# Designing a nanobody against an E3 ubiquitin-protein ligase

Target, an E3 ubiquitin-protein ligase or one domain of it: MHVSRDRSSLPGYERYGTIVISYYIPSGQQGDEHPNPGKPYQGASRIAYLPDTQEGNKVLKLLDRAFKQRLTFTIGRSSTTGQNNVVTWNDIHHKTSRDGGPTHYGYPDPDYLKRVQDELKAKGIY

Starting nanobody binder (both chains are numbered sequentially): DVQLQESGGGLVQAGGSLRLSCAASGSISKFQEMGWWRQAPGKEREFVARIDRKGYKVLADSVKGRFTISIDSAENTLALQMNRLKPEDTAVYYCFAAIRDMYWGQGTQVTVSS

Folding the sequences together gives this model.
Amino acid sequence: MHVSRDRSSLPGYERYGTIVISYYIPSGQQGDEHPNPGKPYQGASRIAYLPDTQEGNKVLKLLDRAFKQRLTFTIGRSSTTGQNNVVTWNDIHHKTSRDGGPTHYGYPDPDYLKRVQDELKAKGIY
Amino acid sequence: DVQLQESGGGLVQAGGSLRLSCAASGSISKFQEMGWWRQAPGKEREFVARIDRKGYKVLADSVKGRFTISIDSAENTLALQMNRLKPEDTAVYYCFAAIRDMYWGQGTQVTVSS
Repeated sequence: MHVSRDRSSLPGYERYGTIVISYYIPSGQQGDEHPNPGKPYQGASRIAYLPDTQEGNKVLKLLDRAFKQRLTFTIGRSSTTGQNNVVTWNDIHHKTSRDGGPTHYGYPDPDYLKRVQDELKAKGIY
Repeated sequence: DVQLQESGGGLVQAGGSLRLSCAASGSISKFQEMGWWRQAPGKEREFVARIDRKGYKVLADSVKGRFTISIDSAENTLALQMNRLKPEDTAVYYCFAAIRDMYWGQGTQVTVSS
């Protein structure tokens, strides 16, 4: 998990910069904690966006804790491709676009920061 | 489907310069982010630089002041100008581009000899 910041603004947060989160999960072998121990899994690379506000930085800290506890991703079936044994989001929704609104996984989305905090709390991260 | 191809890697002496290029199969104006990561042997892949659609640039502290990232819209390429190279810059350099998902090139080897 890598974090960087820039001065670009997200829709709905025009006075603030952006927190950019990059996840790089290499492919590997499943362990005993995974669904199919000994089987390979396909890794993933993901990018996500938060507004550089006080609440956005709170969410960043929670996402960092979730990632360190291995709660951000799971190994399962991709809802997009149907492939098994791939790294997928573990019910912690990320904004993977800067714009396009909720239907395009982007901003503006005024309630998103609250929703993702509720999802993190459901995973024990608060 | 996005395909990225790096070029410009090679062997150079410390203090020297290299310019990496990354060509994309589609228009690069569609991506929200483009940039470079690198991976030295036995190490995890690390961030080097990125540029967004508006031209804002972010460079890793270890390369700030030495590396410059740019987009050439006419040639549809991303470039990384690397100056005052050090042996610790030795790595495979990967181009990436992002629109919802991240896409990676195959990598180009940069070797900096002392």

Every structure and every effect on binding described here came from a computer model's predictions, not from measurement.

## Step 1: Glu33→Asp

Shortening the binder's Glu33 to Asp in CDR1 was predicted to stabilize the complex. Both side chains formed a salt bridge with target Arg98, hydrogen-bonded to Tyr49 and lay against Ile47 and Tyr49, and both sat near the like charge of target Asp6. The contacts therefore did not explain the gain, although a shorter side chain may give up less freedom when it makes the same bonds. This design became the running best.

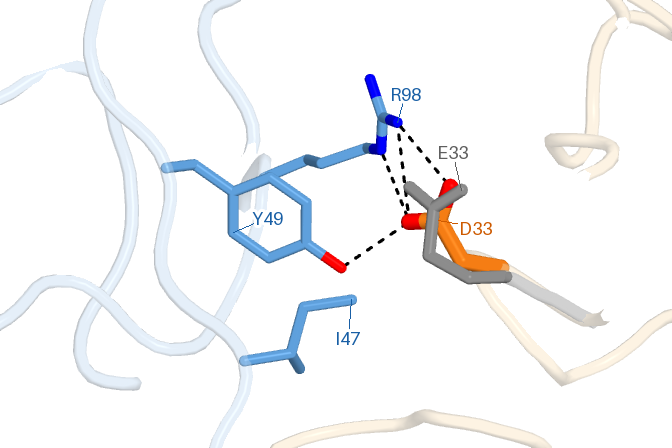
Glu33→Asp beside target Ile47, Tyr49 and Arg98, with the old side chain in gray, the new one in orange and target residues in blue. Here and below, any dashes link polar atoms that lie close in one sampled model; the discussion ignores those that don't recur across predictions.

## Step 2: Tyr56→Phe

The change Tyr56→Phe in CDR2 left the predicted stability of the complex essentially unchanged. Tyrosine had rested against target Arg7, and phenylalanine reached both Arg7 and Ser8. Since the two differ only by a hydroxyl, that group apparently added little beside this target loop. Tyr56 was retained.

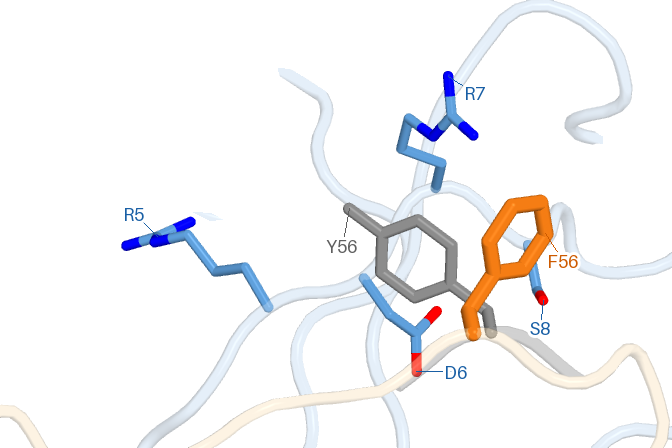
Tyr56→Phe with target Arg5, Asp6, Arg7 and Ser8.

## Step 3: Arg50→Asn, Lys54→Leu and Val58→Asn

Together, the CDR2 changes Arg50→Asn, Lys54→Leu and Val58→Asn were predicted to destabilize the complex severely. The binder could no longer be placed reliably on the target. Arg50 had made a salt bridge with target Asp6, a hydrogen bond to Ser4 and a contact with Val20, despite lying near the positive target Arg98. Val58 had leaned on target Asp6, while Lys54 only grazed Ser8 and Ser9.

Asparagine has neither the reach nor the charge of arginine, which made position 50 a plausible source of the damage, but the three effects could not be separated. None of the changes was kept.

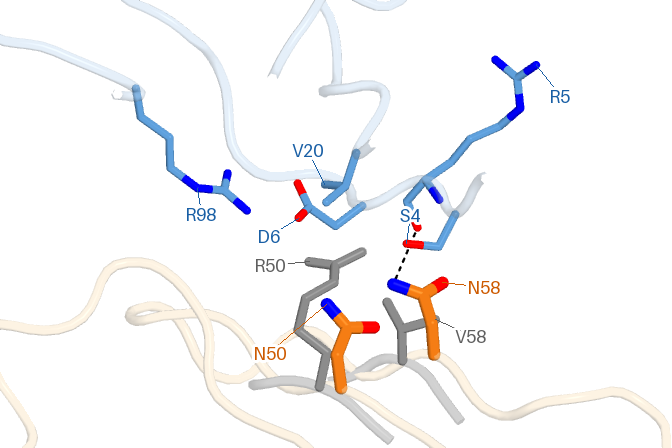
Arg50→Asn and Val58→Asn with target Ser4, Arg5, Asp6, Val20 and Arg98.

## Step 4: Arg100→Val

In CDR3, Arg100→Val was predicted to be roughly neutral for the complex. The arginine had only brushed target Thr96, Ser97, His104 and Tyr105. Valine settled against the ring of Tyr105, and binder Gln32 gained a hydrogen bond to target Ser97, yet these additions brought no clear benefit. A long, positive side chain seemed dispensable here. The running best stayed as it was.

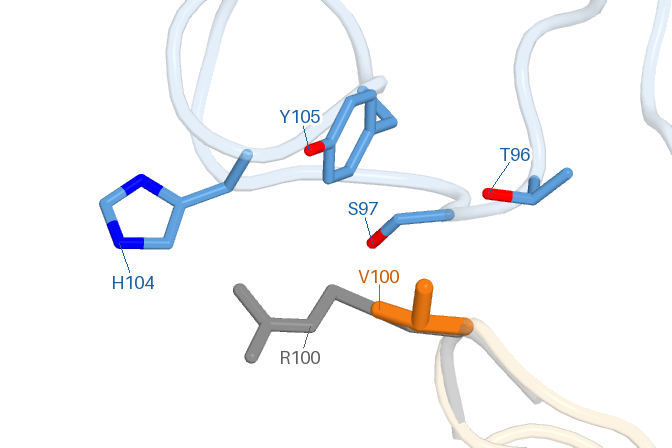
Arg100→Val with target Thr96, Ser97, His104 and Tyr105.

## Step 5: Arg50→Thr, Asp52→Glu and Phe96→Ser

Combining Arg50→Thr and Asp52→Glu in CDR2 with Phe96→Ser in CDR3 was predicted to destabilize the complex. Thr50 made no lasting contact, so the arginine's links to target Ser4, Asp6 and Val20 disappeared. Asp52, although close to the negative target Asp6, had hydrogen-bonded to Ser8 and formed a salt bridge with Arg98, whereas Glu52 merely lay against those two partners. Ser96 lost the phenylalanine's faint touch on target Ile47.

Elsewhere, binder Asp101 gained a salt bridge with target Arg46 and binder Met102 reached target Ser22, while binder Gln32 lost its hydrogen bond to target Asp99. The losses apparently outweighed the gains, though no single change could be blamed. The set was discarded.

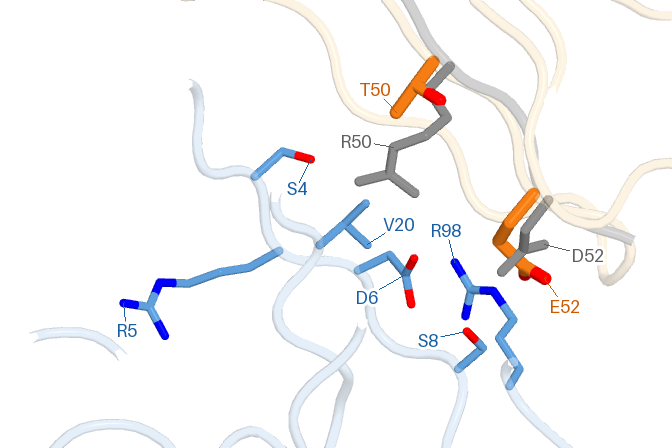
Asp52→Glu and Arg50→Thr with target Ser4, Asp6, Ser8, Val20 and Arg98.

## Step 6: Phe96→Gly

A large predicted destabilization followed from Phe96→Gly alone, and the model found no dependable binding arrangement. The phenylalanine had hardly reached target Ile47, so lost contact was a poor explanation. Its ring may instead have supported the base of CDR3, where glycine would both leave a gap and loosen the backbone. Phe96 stayed.

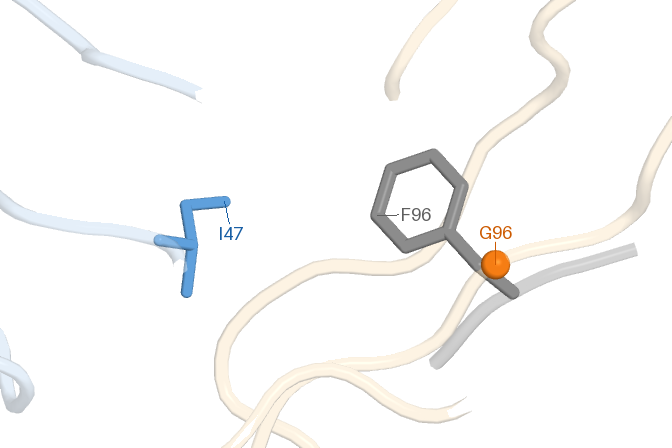
Phe96→Gly with target Ile47.

## Step 7: Ala98→Pro

Replacing the binder's Ala98 with proline in CDR3 was predicted to destabilize the complex greatly. The alanine's methyl group had sat against Ile47 on a target strand, but with proline the binder's position became uncertain. Proline adds bulk, restricts the backbone and removes an amide hydrogen, any of which might have disturbed this small hydrophobic contact. The change was dropped.

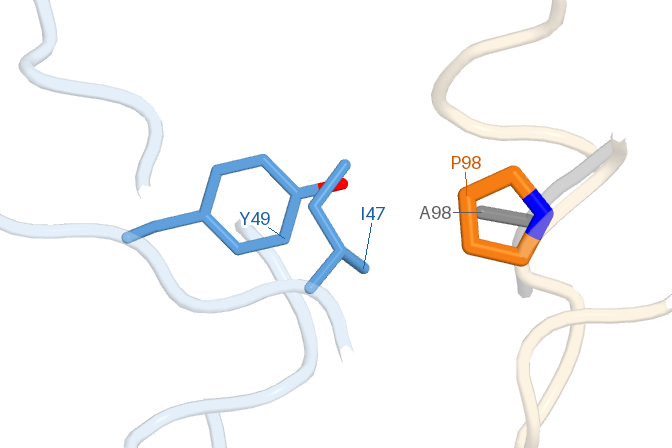
Ala98→Pro with target Ile47 and Tyr49.

## Step 8: Asp33→Phe

With Asp33→Phe in CDR1, the complex was predicted to be far less stable. No reliable bound structure emerged. Aspartate had bonded to target Arg98 and Tyr49, and a phenyl ring can supply neither the charge nor the hydrogen bond. Although the neighboring target Ile47 and Tyr49 offered hydrophobic surface, this site seemed to need a carboxylate more than a large nonpolar group. Asp33 remained.

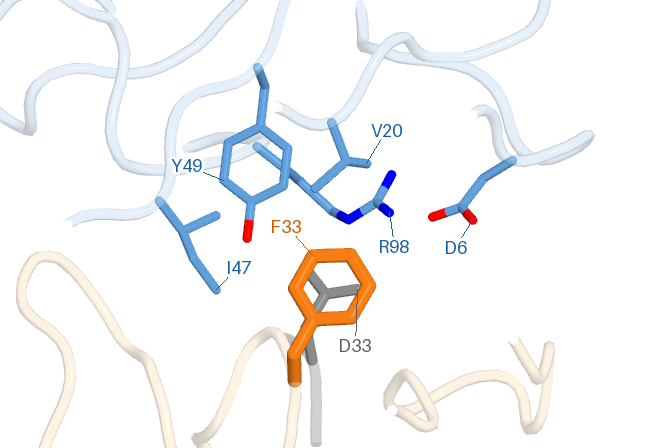
Asp33→Phe with target Asp6, Val20, Ile47, Tyr49 and Arg98.

## Step 9: Asp52→Trp

Asp52→Trp in CDR2 was predicted to destabilize the complex sharply. Tryptophan still lay against target Ser8 and Arg98, but the hydrogen bond to the first and the salt bridge to the second were gone. Removing the negative charge near target Asp6 did not make up the difference. The large ring was probably a poor fit for these polar surroundings, and it was not carried forward.

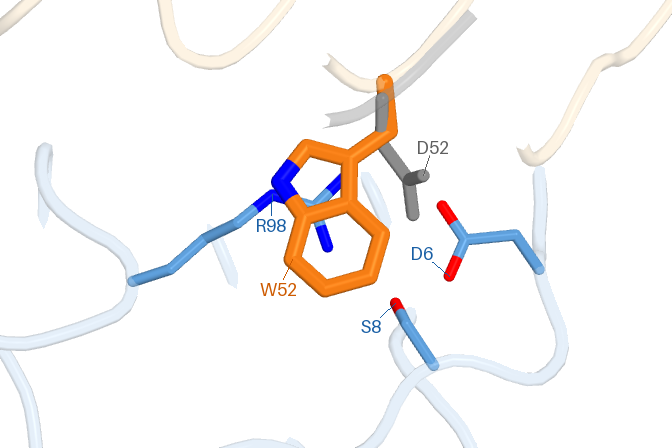
Asp52→Trp with target Asp6, Ser8 and Arg98.

## Step 10: Gln32→Asp and Arg100→Asn

The pairing of Gln32→Asp in CDR1 with Arg100→Asn in CDR3 was predicted to stabilize the complex. Like the glutamine, Asp32 lay against target Arg98 and hydrogen-bonded to its backbone. It traded a hydrogen bond to target Asp99 for one to Ser97, at the price of placing a like charge near Asp99. Where Arg100 had made only glancing contacts, Asn100 hydrogen-bonded to target Thr96, including a bond between the two backbones.

Short polar side chains may have suited the exposed donors and acceptors of this target loop, but the credit belonged to the pair. Both changes entered the running best.

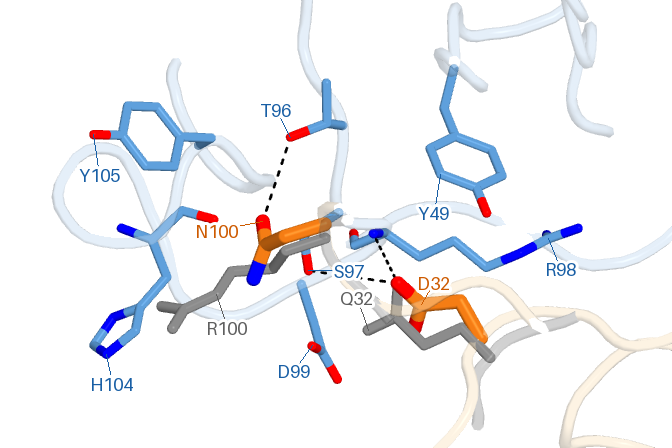
Gln32→Asp and Arg100→Asn with target Tyr49, Thr96, Ser97, Arg98, Asp99 and Tyr105.

## Step 11: Ala98→Leu

The complex was predicted to be strongly destabilized by Ala98→Leu in the binder's CDR3. Leucine might seem a natural partner for target Ile47, which the alanine had touched, yet the binder lost any well-defined placement. Taken with the proline result, this suggested that there was little room beyond a methyl group. Alanine was kept.

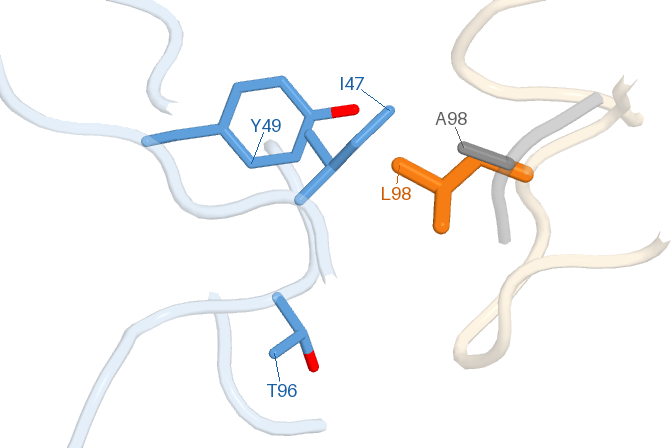
Ala98→Leu with target Ile47, Tyr49 and Thr96.

## Step 12: Asn100→Gly

Asn100→Gly in CDR3 made no appreciable difference to predicted stability. Glycine only skimmed target Thr96 and Ser97, the hydrogen bonds to Thr96 vanished, and binder Asp32 lost its bond to target Ser97. Those bonds were apparently worth little overall, perhaps because water can satisfy exposed polar groups about as well. This hinted that Asp32 had mattered more in step 10, although it was never tested alone. The running best kept Asn100.

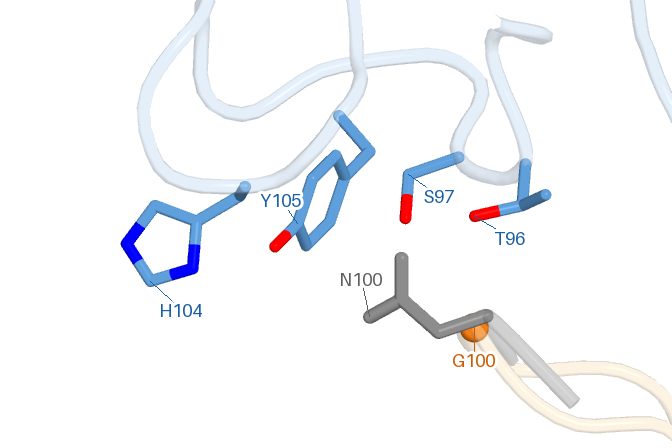
Asn100→Gly with target Thr96, Ser97, His104 and Tyr105.

## Step 13: Asp52→Thr

Threonine in place of Asp52 in CDR2 was predicted to stabilize the complex. Thr52 preserved the hydrogen bond to target Ser8 and lay against Asp6 and Arg98, giving up the salt bridge with Arg98 but also the repulsion from Asp6. Binder Arg50 gained close contact with target Asp6, while binder Asp32 lost its hydrogen bond to target Ser97.

Tryptophan had removed the same charge, so neutrality alone could not account for the gain. Threonine probably helped by being neutral, compact and still able to bond to target Ser8. It joined the running best.

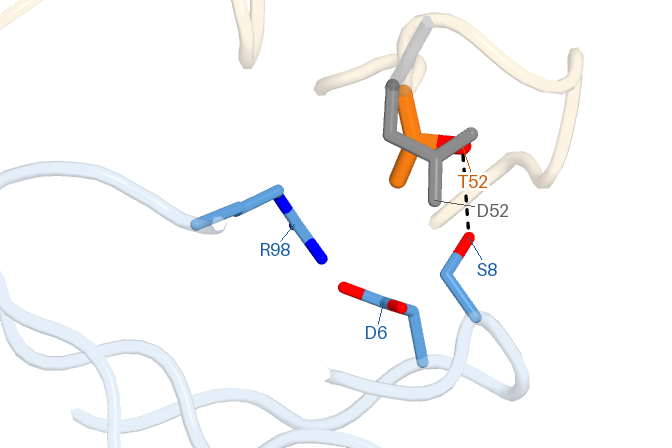
Asp52→Thr with target Asp6, Ser8 and Arg98.

## Step 14: Phe31→Tyr

Predicted stability stayed about level after Phe31→Tyr in CDR1. Neither ring made a persistent contact with the target, so the added hydroxyl had no partner there. A salt bridge appeared between binder Asp101 and target Arg46, without a clear benefit. The change was not adopted.

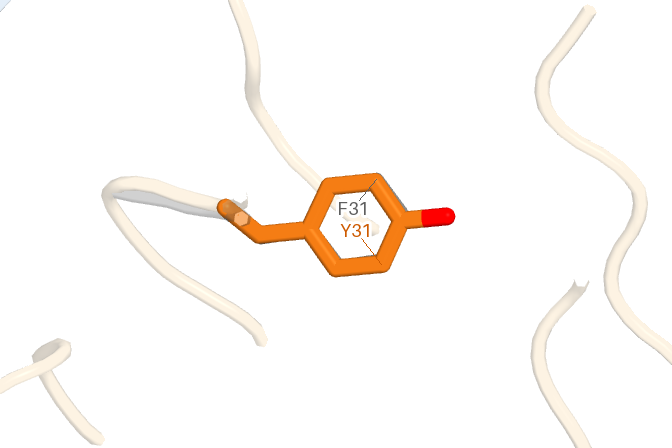
Phe31→Tyr, with no target residue near enough to be drawn.

## Step 15: Asp33→Tyr, Thr52→Gly and Ala98→Ser

Asp33→Tyr, Thr52→Gly and Ala98→Ser, one change in each CDR, were predicted to destabilize the complex drastically. The model could not settle on a bound arrangement. The changes removed the carboxylate that paired with target Arg98 and the hydroxyl that bonded to target Ser8, and put a polar group beside target Ile47. The result agreed with the earlier effect of an aromatic ring at position 33, but any of the three could have contributed. All were rejected.

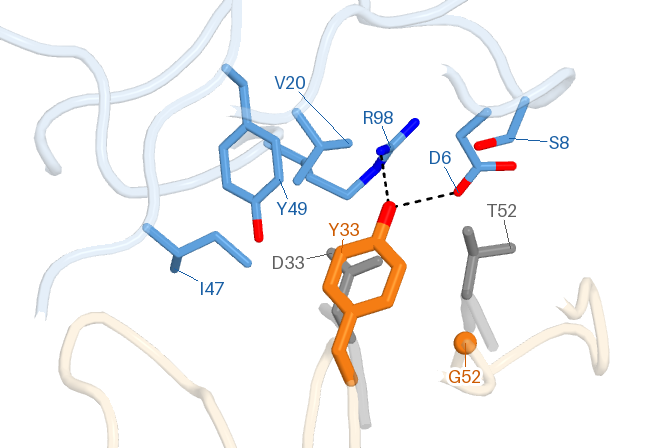
Asp33→Tyr and Thr52→Gly with target Asp6, Ser8, Ile47, Tyr49 and Arg98.

## Step 16: Ile28→Leu, Lys54→Arg and Ile99→Lys

Ile28→Leu in CDR1, Lys54→Arg in CDR2 and Ile99→Lys in CDR3 were jointly predicted to stabilize the complex. Position 28 stayed out of regular contact, and Arg54 grazed target Ser8 and Ser9 just as the lysine had. Ile99 had not engaged the target, whereas Lys99 formed a salt bridge with target Asp99 and both touched and hydrogen-bonded to Ser97. Binder Asp33 also regained contact with target Ile47, while Thr52 lost contact with target Arg98.

Lys99 was the likeliest contributor, since it offered a positive charge to an acidic target residue that sat near binder Asp32, but it was not isolated. All three changes passed into the running best.

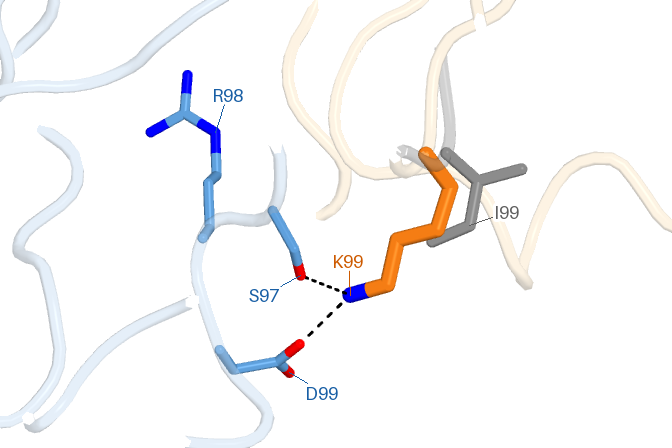
Ile99→Lys with target Ser97, Arg98 and Asp99.

## Step 17: Phe96→Tyr and Ala98→Pro

Making Phe96→Tyr and Ala98→Pro together in CDR3 was predicted to destabilize the complex markedly. Pro98 still met target Ile47, but Tyr96 lost the phenylalanine's slight contact with it. Across the binder, Asp32 lost its hydrogen bond to the backbone of target Arg98, Asp33 lost contact with target Ile47, and Lys99 no longer lay against target Ser97. These scattered losses suggested a shift in how the loops sat. Proline had been damaging on its own, so the tyrosine's share was unclear. Neither change was kept.

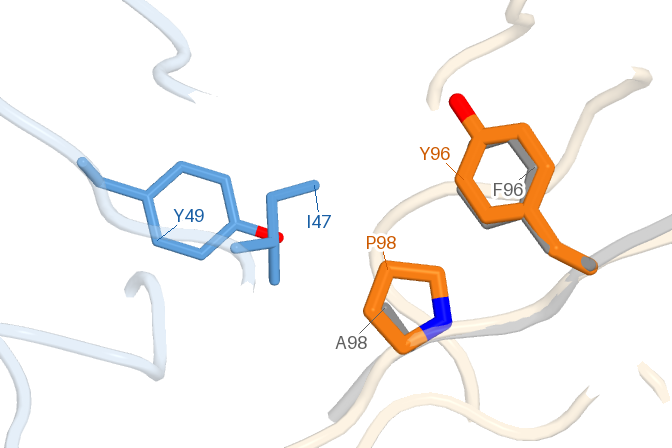
Ala98→Pro and Phe96→Tyr with target Ile47 and Tyr49.

## The final design

The best design overall came from step 16 and carried Ile28→Leu, Gln32→Asp, Glu33→Asp, Asp52→Thr, Lys54→Arg, Ile99→Lys and Arg100→Asn. Its complex was predicted to be far more stable than the starting one, and its interface was modelled with confidence.

Final sequence: DVQLQESGGGLVQAGGSLRLSCAASGSLSKFDDMGWWRQAPGKEREFVARITRRGYKVLADSVKGRFTISIDSAENTLALQMNRLKPEDTAVYYCFAAKNDMYWGQGTQVTVSS

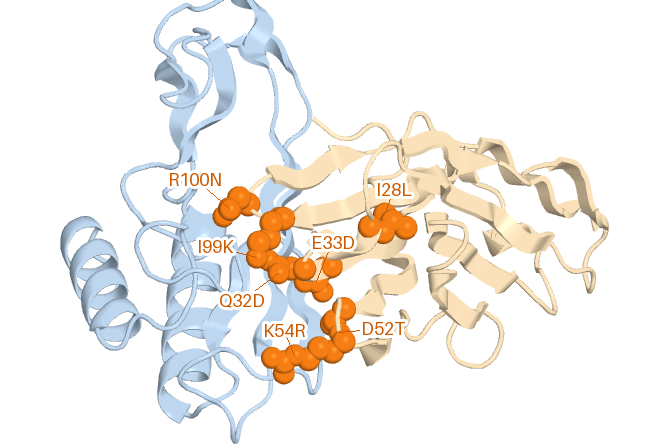
The whole final complex, with the target in pale blue, the binder in pale orange and side chains that differ from the start as orange spheres.

## What this target wants from a binder

The predictions favored charges matched to the target's Arg98, Asp6 and Asp99. Binder position 33 did best with a short acid, bonding to target Arg98 and Tyr49. Arg50 paired with target Asp6, and both designs that replaced it fared worse, though each carried other changes. Lys99, introduced as part of a group, joined binder Arg53 in pairing with target Asp99, while binder Asp32 held the backbone of target Arg98.

The predictions also favored a compact, neutral hydrogen-bonding side chain at binder position 52, facing target Ser8, along with alanine at 98 against target Ile47 and phenylalanine at 96. The framework residues Trp37, Arg45, Phe47 and Trp104, together with CDR3 Met102, covered the target's strands around His2, Ser22, Tyr24 and Ser45, but were never varied. Binder positions 31, 56 and 100 tolerated the alternatives tried.

The changes to avoid, by these predictions, were aromatic rings at binder position 33, tryptophan at 52, glycine at 96, and leucine or proline at 98.